The target was the addiction module toxin RelE from the Microgenomates group.

Target sequence: MYEIILSPLAVKRYKRIGTKEQPKADRKIESLSNNPFIGKALSGEYKGRFSLRAWPLRIIYTIDREAQTVTIITINYRGSVYKN

Starting nanobody, numbered sequentially along the chain: QVQLVESGGGLVQAGGSLRLSCAVSGRTDNVAAVGWFRQAPGKEREFVATISLIFDKTLYADSVKGRFTISRDTAKNMVFLQMNSLKIEDTALYYCAVDLRRRISPPKDEDEFDYWGQGTQVTVSS

The predicted pose of the binder on its target:
Amino acid sequence: MYEIILSPLAVKRYKRIGTKEQPKADRKIESLSNNPFIGKALSGEYKGRFSLRAWPLRIIYTIDREAQTVTIITINYRGSVYKN
Amino acid sequence: QVQLVESGGGLVQAGGSLRLSCAVSGRTDNVAAVGWFRQAPGKEREFVATISLIFDKTLYADSVKGRFTISRDTAKNMVFLQMNSLKIEDTALYYCAVDLRRRISPPKDEDEFDYWGQGTQVTVSS
């Protein structure tokens, strides 16, 4: 199973999520420990990252197979997460 | 860079209650979880309870479930262990520890914690 770690940005963004959406984000993020490849692989300048939908949120993450670690990079409302 | 000071230990009769405190200072913005461990004489240090400060999720050792409650005061950077229905076997040196990694699951193994306090003694008498 993969260990799931949140980046500092992801923690900051998680704390801004509404209380209705936090349980959905929790469930989606936790599902990555069993299979981190369920998200959509991104391309272009975001190559190496994955996107997981948790409507109305999008979760961006990376996978380190050697360390067996998933790093959550950011969590935002749809349409805003691909910038810096 | 993180300092931990435990307090609230002491002598208490079996069946009694005691509240331990862990004051966390220094670079507290990186602290992701706080745990309590205990070590009785001649035994290995064992997990008691942990709280994830990111998710406010808690985890307890089976031996303390229903009797101990871990909680926090974010404004004061304090974590507490409320210990009720104390038993003689709860006698130990109690340590708090901090985890700096932002794990989704509450940590429970000694090697998951980066900084440790010096401990506060809890003694439960019959």
């Amino acid at each position: 199973m993969y260990e799931i770690i949140l980046s500092p940005l992801a923690v900051k963004r998680y704390k801004r999520i509404g209380t209705k959406e936090q349980p959905k984000a929790d469930r989606k993020i936790e599902s990555l420990s069993n299979n981190p490849f369920i998200g959509k692989a991104l391309s272009g300048e975001y190559k190496g990252r994955f996107s997981l939908r948790a409507w109305p949120l999008r979760i961006i993450y990376t996978i380190d197979r050697e360390a067996q670690t998933v790093t959550i990079i950011t969590i935002n409302y749809r349409g805003s997460v691909y910038k810096n | 860079q993180v300092q931990l000071v435990e307090s609230g230990g002491g002598l208490v009769q079996a069946g009694g209650s005691l509240r331990l405190s862990c004051a966390v200072s220094g670079r507290t913005d990186n602290v992701a979880a706080v745990g309590w461990f205990r070590q009785a004489p001649g035994k290995e240090r064992e997990f008691v309870a942990t709280i994830s400060l990111i998710f406010d999720k808690t985890l307890y050792a089976d031996s303390v479930k229903g009797r101990f409650t871990i909680s926090r005061d974010t404004a004061k950077n304090m974590v507490f262990l409320q210990m009720n229905s104390l038993k003689i076997e709860d006698t130990a040196l109690y340590y708090c520890a901090v985890d700096l990694r932002r794990r989704i699951s509450p940590p429970k193994d000694e090697d998951e914690f980066d900084y440790w306090g010096q401990g506060t003694q809890v003694t439960v008498s019959s």

All structures and binding outcomes were computed from modelled complexes rather than measured.

## Round 1

F55Y+R101W changed two binder residues: F55 in CDR2, which lay against target L6 and Y14, and R101 in CDR3, which rested on target I5. Predicted affinity fell, and the parent sequence was retained. The model could not place the variant reliably, so any cost of the added hydroxyl could not be separated from that of the bulky indole.

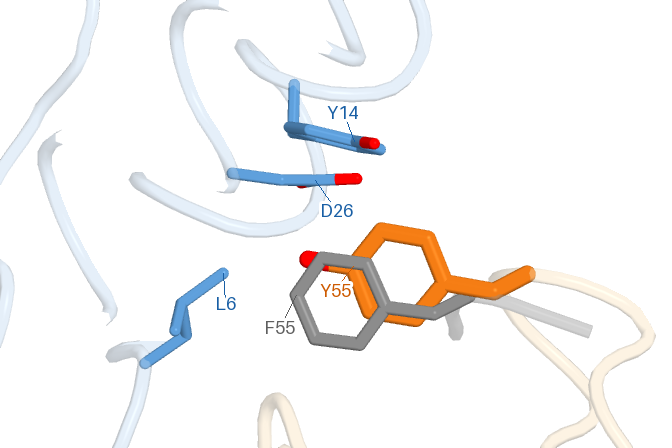
F55Y near target L6, Y14 and D26, with the old side chain in gray, the new one in orange and target residues in blue. Here and below, any dashes link polar atoms that lie close in one sampled model; the text counts only contacts that most of the models share.

## Round 2

R102K altered a CDR3 arginine that paired backbone to backbone with target L6, made a further hydrogen bond to that backbone, and touched L6, S7, P8 and V11. The variant was less likely to bind, by the model, and was dropped. No dependable pose emerged. Because lysine preserves the charge, the shape and hydrogen bonding of the guanidinium group probably mattered.

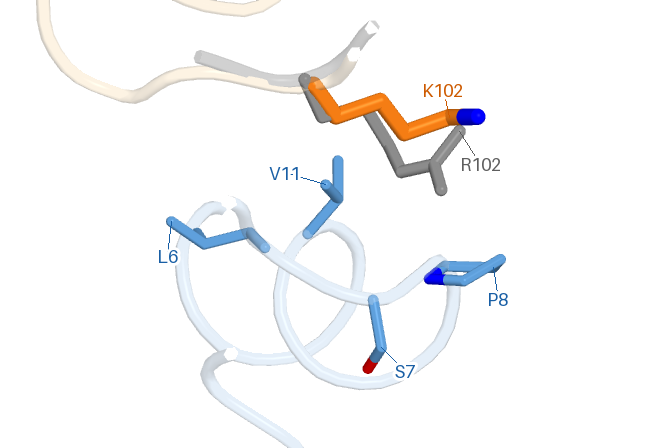
R102K with target L6, S7, P8 and V11.

## Round 3

R103L replaced the CDR3 residue that formed a salt bridge with target E3 and leaned on I5. Predicted affinity decreased, leaving the parent sequence in place. The binding geometry became uncertain. Leucine could in principle cover I5, but it offers nothing to a carboxylate, suggesting that the charge pair was important.

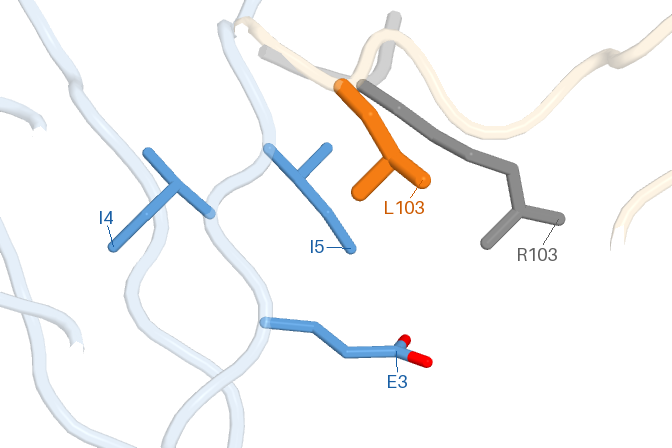
R103L beside target E3, I4 and I5.

## Round 4

I54Y+R102N combined a change at CDR2 I54, which contacted the helical target residue V11, with another at R102, which spanned target L6 to V11. The modelled interface deteriorated and the pair was discarded. The complex was not confidently resolved. Asparagine may have been too short, or tyrosine too large.

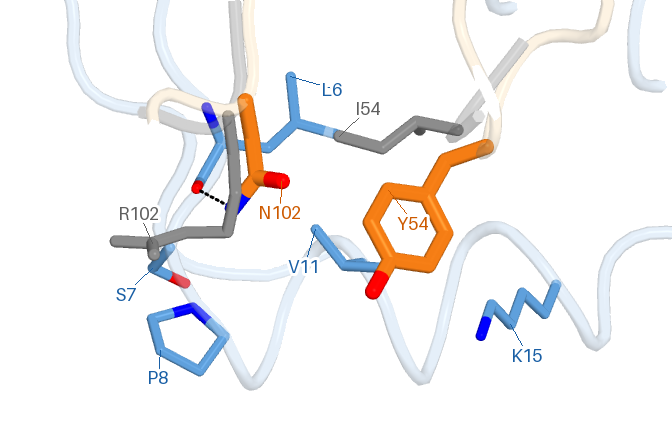
R102N+I54Y with target L6, S7, P8, V11 and K15.

## Round 5

E112K reversed the charge of a CDR3 glutamate lying close to target E3. Predicted affinity rose, and the variant became the parent sequence. K112 only grazed E3, so the benefit probably came from relieving repulsion between carboxylates rather than from a new salt bridge.

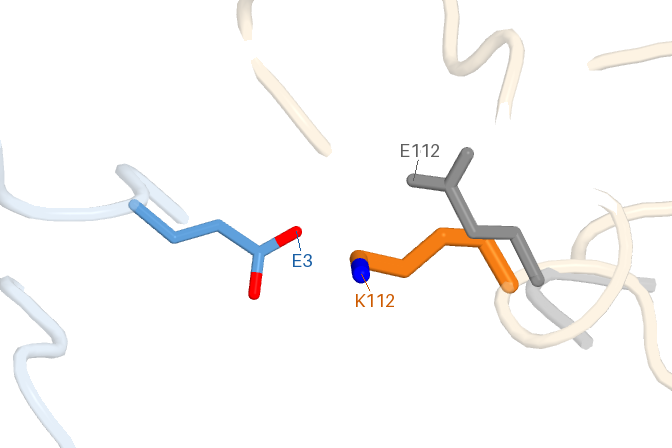
E112K near target E3.

## Round 6

R102V put a small, branched residue in place of the arginine that lay along target L6, S7, P8 and V11. Predicted affinity fell, and the mutation was not kept. Valine preserved the backbone pairing with L6 and touched L6 and V11, but lost S7, P8 and the additional hydrogen bond. Binder I54 also left V11, and R103 left I5. Backbone pairing alone apparently could not substitute for the reach of arginine.

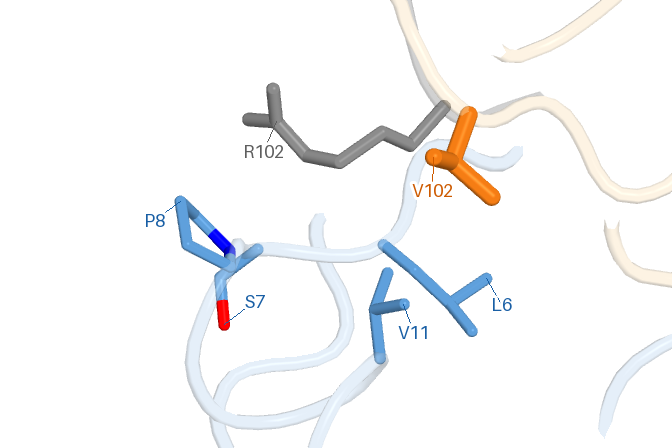
R102V against target L6, S7, P8 and V11.

## Round 7

F55M+R102H exchanged the ring on target L6 and Y14 for a flexible chain, and the arginine along target L6 to V11 for an imidazole. The modelled interface deteriorated, so the parent sequence stood.

M55 kept both partners, whereas H102, like valine, lost S7, P8 and the additional hydrogen bond. Binder I104 gained contact with target D26, and S105 hydrogen-bonded to E30. However, the K57–E30 salt bridge, the R103–I5 contact and the I104–I4 backbone bond (binder residues first) disappeared. The new contacts seemingly did not offset the looser hold on the target strand.

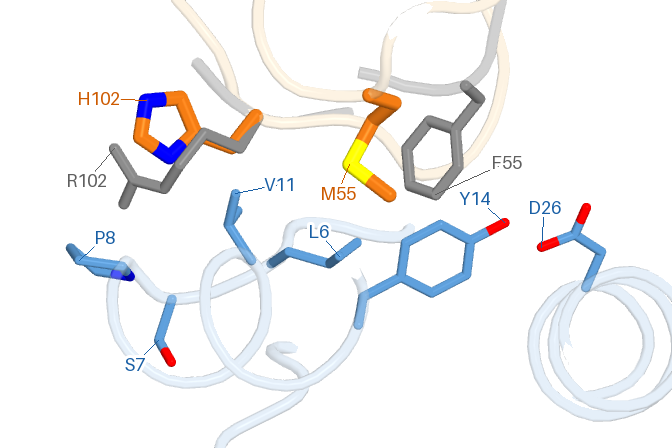
R102H+F55M with target L6, S7, P8, V11, Y14 and D26.

## Round 8

R102Y+R103S replaced adjacent arginines, the first hydrogen-bonded to target L6 and the second engaging E3 and I5. By the model, this variant was far less likely to bind, and it was rejected. It had no reliable docking position. Each site had already proved sensitive alone, so the losses may have compounded.

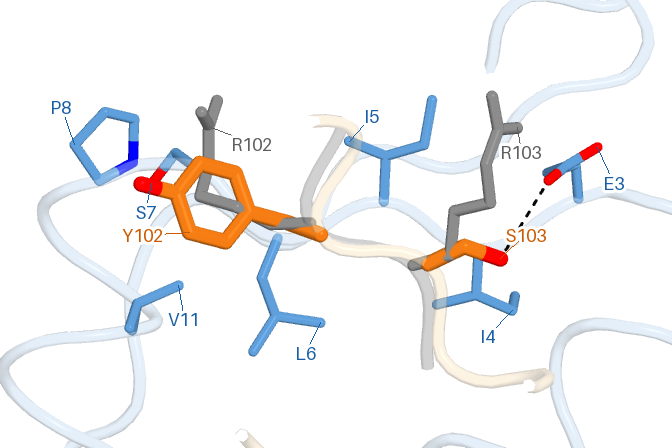
R102Y+R103S along target E3, I4, I5, L6, S7, P8 and V11.

## Round 9

R101D+R103Y changed both arginines touching target I5, including the salt-bridge partner of E3. Predicted affinity decreased sharply, and neither mutation was carried forward. The model settled on no clear arrangement. Removing positive charge while adding a carboxylate plausibly suited the region around E3 poorly, although the separate contributions were unknown.

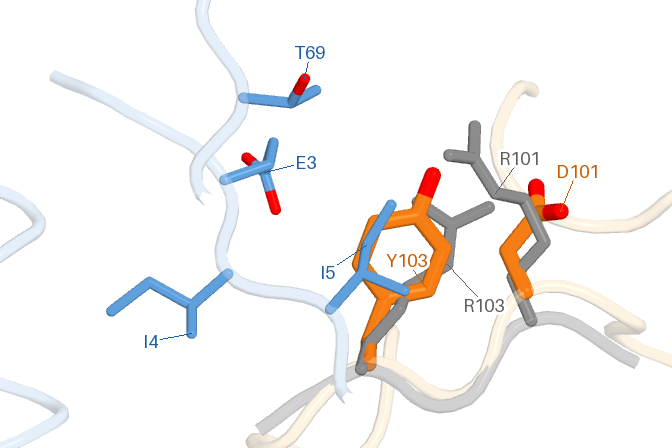
R103Y+R101D with target E3, I4, I5 and T69.

## Round 10

R102V+K112D revisited valine at the site spanning target L6 to V11 and put an acid in place of the lysine that brushed E3. The modelled interface deteriorated severely, and the parent sequence was unchanged. Unlike R102V alone, which had done less damage, the pair gave no credible pose. This implicated D112, probably through renewed repulsion with E3.

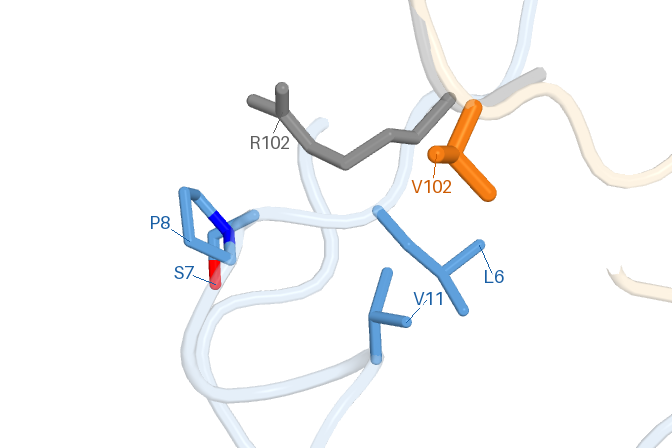
R102V with target L6, S7, P8 and V11.

## Round 11

F55W+R101L enlarged the ring on target L6 and Y14 and substituted a hydrophobic residue for the arginine on I5. Predicted affinity fell, and the variant was set aside. Both new side chains kept their predecessors' partners, but binder K57 lost its salt bridge to target E30, and I104 no longer touched E30. The larger ring may have shifted the binder against that helix, though this round could not assign the loss to either mutation.

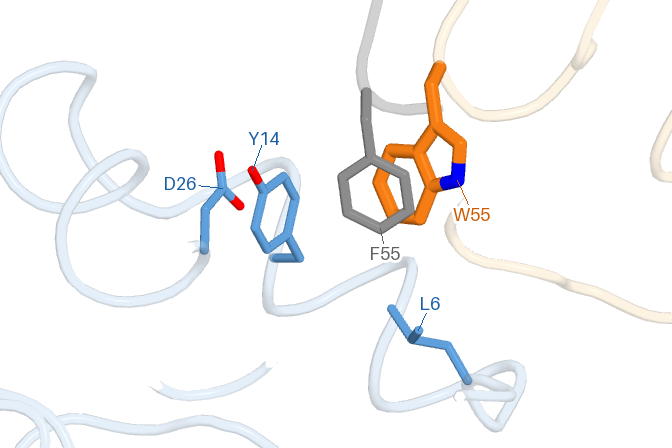
F55W beside target L6, Y14 and D26.

## Round 12

R101L was next made alone, again replacing the arginine resting on target I5. The variant was less likely to bind, by the model, and was not adopted. Leucine still touched I5, but binder R103 lost its own contact there. Hydrophobic contact was apparently insufficient, and R101 may have contributed charge or helped position the loop. The E30 contacts survived, linking their loss in round 11 to the inclusion of F55W.

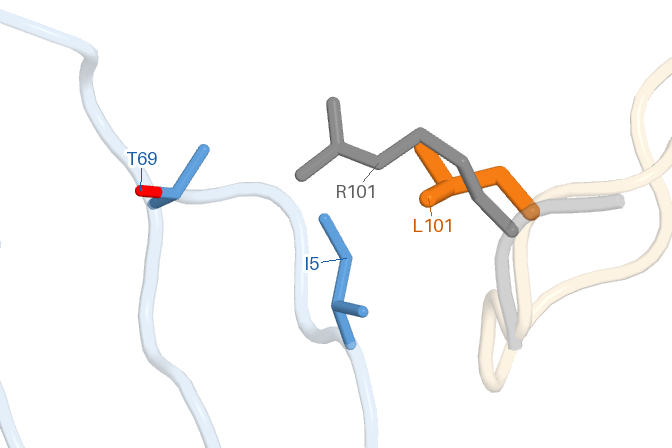
R101L near target I5 and T69.

## Round 13

F55W+R103F placed tryptophan at the site touching target L6 and Y14, and phenylalanine at the site engaging E3 and I5. A large decrease in predicted affinity followed, and the parent sequence remained. The binder could not be positioned with confidence. Since W55 had been compatible with a defined pose in round 11, loss of the E3 salt bridge was the likelier cause.

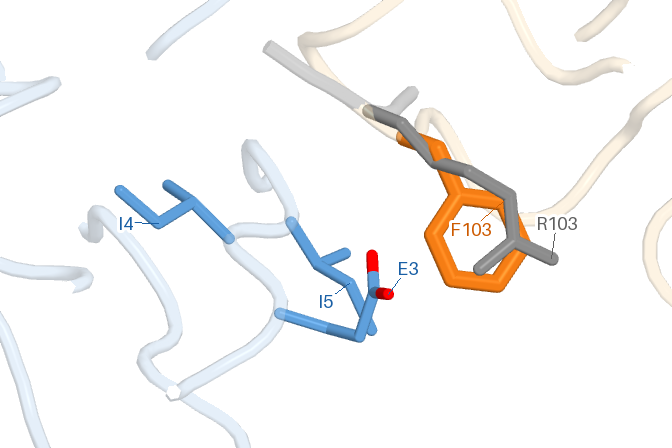
R103F with target E3, I4 and I5.

## Round 14

D29F+I54L changed binder D29, a CDR1 residue without persistent target contact, and I54, which touched target V11. Predicted affinity rose substantially, and both mutations entered the parent sequence.

F29 likewise made no lasting contact, and L54 stayed on V11. Binder F55 gained contacts with target V11 and K15, while K57 acquired a hydrogen bond to Y14 and lost its salt bridge to E30. The R103–I5 contact and I104–I4 backbone bond were also lost. These exchanges did not clearly explain so large a gain. Leucine may have reseated CDR2, or F29 may have influenced loop conformation, but neither was tested alone.

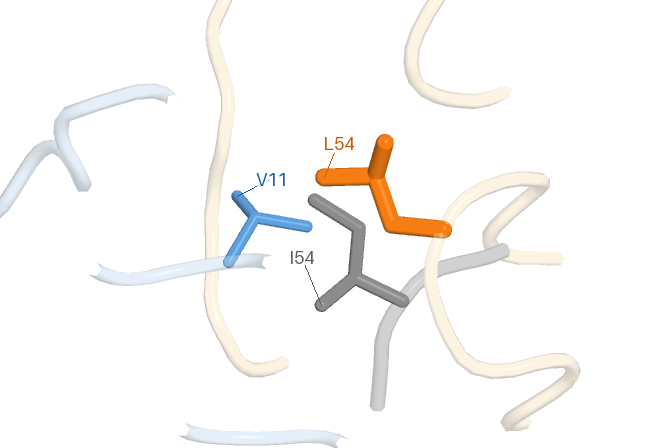
I54L against target V11.

## Round 15

L54Y+K57G altered two CDR2 residues. L54 contacted target V11, while K57 lay against Y14, hydrogen-bonded to it and formed a salt bridge with D26. The variant was much less likely to bind, by the model, and was discarded. Its placement was indeterminate. Glycine removed the side chain behind those K57 interactions, and tyrosine may have crowded V11, consistent with round 4, although it was never tested alone.

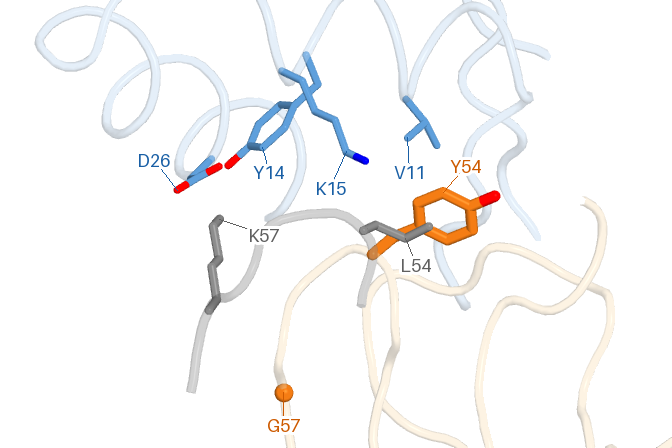
L54Y+K57G with target V11, Y14, K15 and D26.

## Round 16

V31I+I104W changed CDR1 V31, which had no consistent target contact, and CDR3 I104, which sat against target L6, Y14 and I29. The modelled interface improved, and both mutations were kept.

I31 remained without a stable partner. W104 retained the isoleucine's contacts, extended to target I4, D26 and E30, and restored the backbone bond with I4. Binder R103 regained packing against E3 and I5, whereas F55 withdrew from V11 and K15, and K57 lost its hydrogen bond to Y14. The indole probably filled the space between strand and helices more completely, although a contribution from V31I could not be excluded.

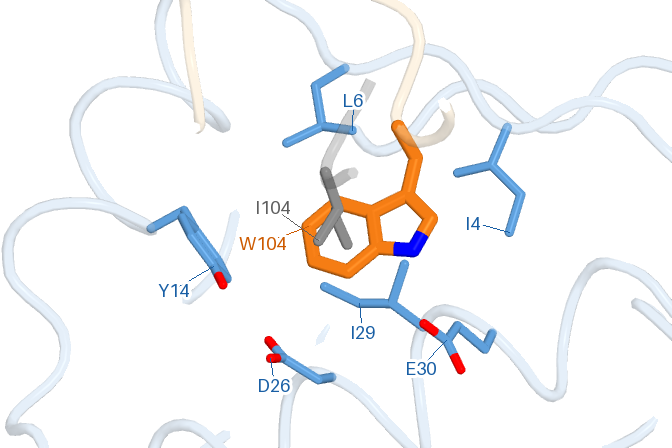
I104W among target I4, L6, Y14, D26, I29 and E30.

## Final design and target preferences

The best design carried D29F+V31I+I54L+I104W+E112K. Its interface was modelled with confidence, and its predicted affinity was far above that of the starting nanobody.

Final sequence: QVQLVESGGGLVQAGGSLRLSCAVSGRTFNIAAVGWFRQAPGKEREFVATISLLFDKTLYADSVKGRFTISRDTAKNMVFLQMNSLKIEDTALYYCAVDLRRRWSPPKDEDKFDYWGQGTQVTVSS

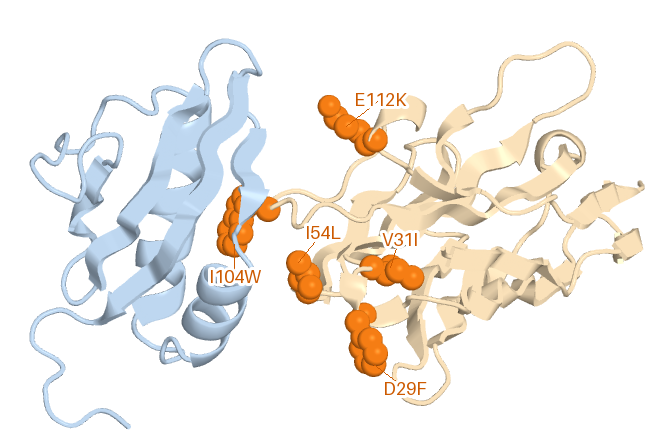
The final complex, with the target in pale blue, the binder in pale orange and side chains differing from the start as orange spheres.

The predictions favored a CDR3 that paired with the target strand through backbone bonds from binder positions 102 and 104 to L6 and I4. Arginine was preferred at 101 over target I5, at 102 along L6 to V11, and at 103 opposite E3. The best design placed a large aromatic residue at 104, amid target I4, L6, Y14 and I29, with leucine at 54 on V11 and phenylalanine at 55 on L6 and Y14. Support for L54 and W104 came only from paired mutations, so the accompanying F29 and I31 may also have mattered.

The model disfavored an acid at binder position 112 near target E3, where lysine did better, and every tested replacement of the arginines at 101 to 103, even lysine at 102. Variants with tyrosine at 54, glycine at 57, or tyrosine, methionine or tryptophan at 55 also fared worse, though always alongside another mutation.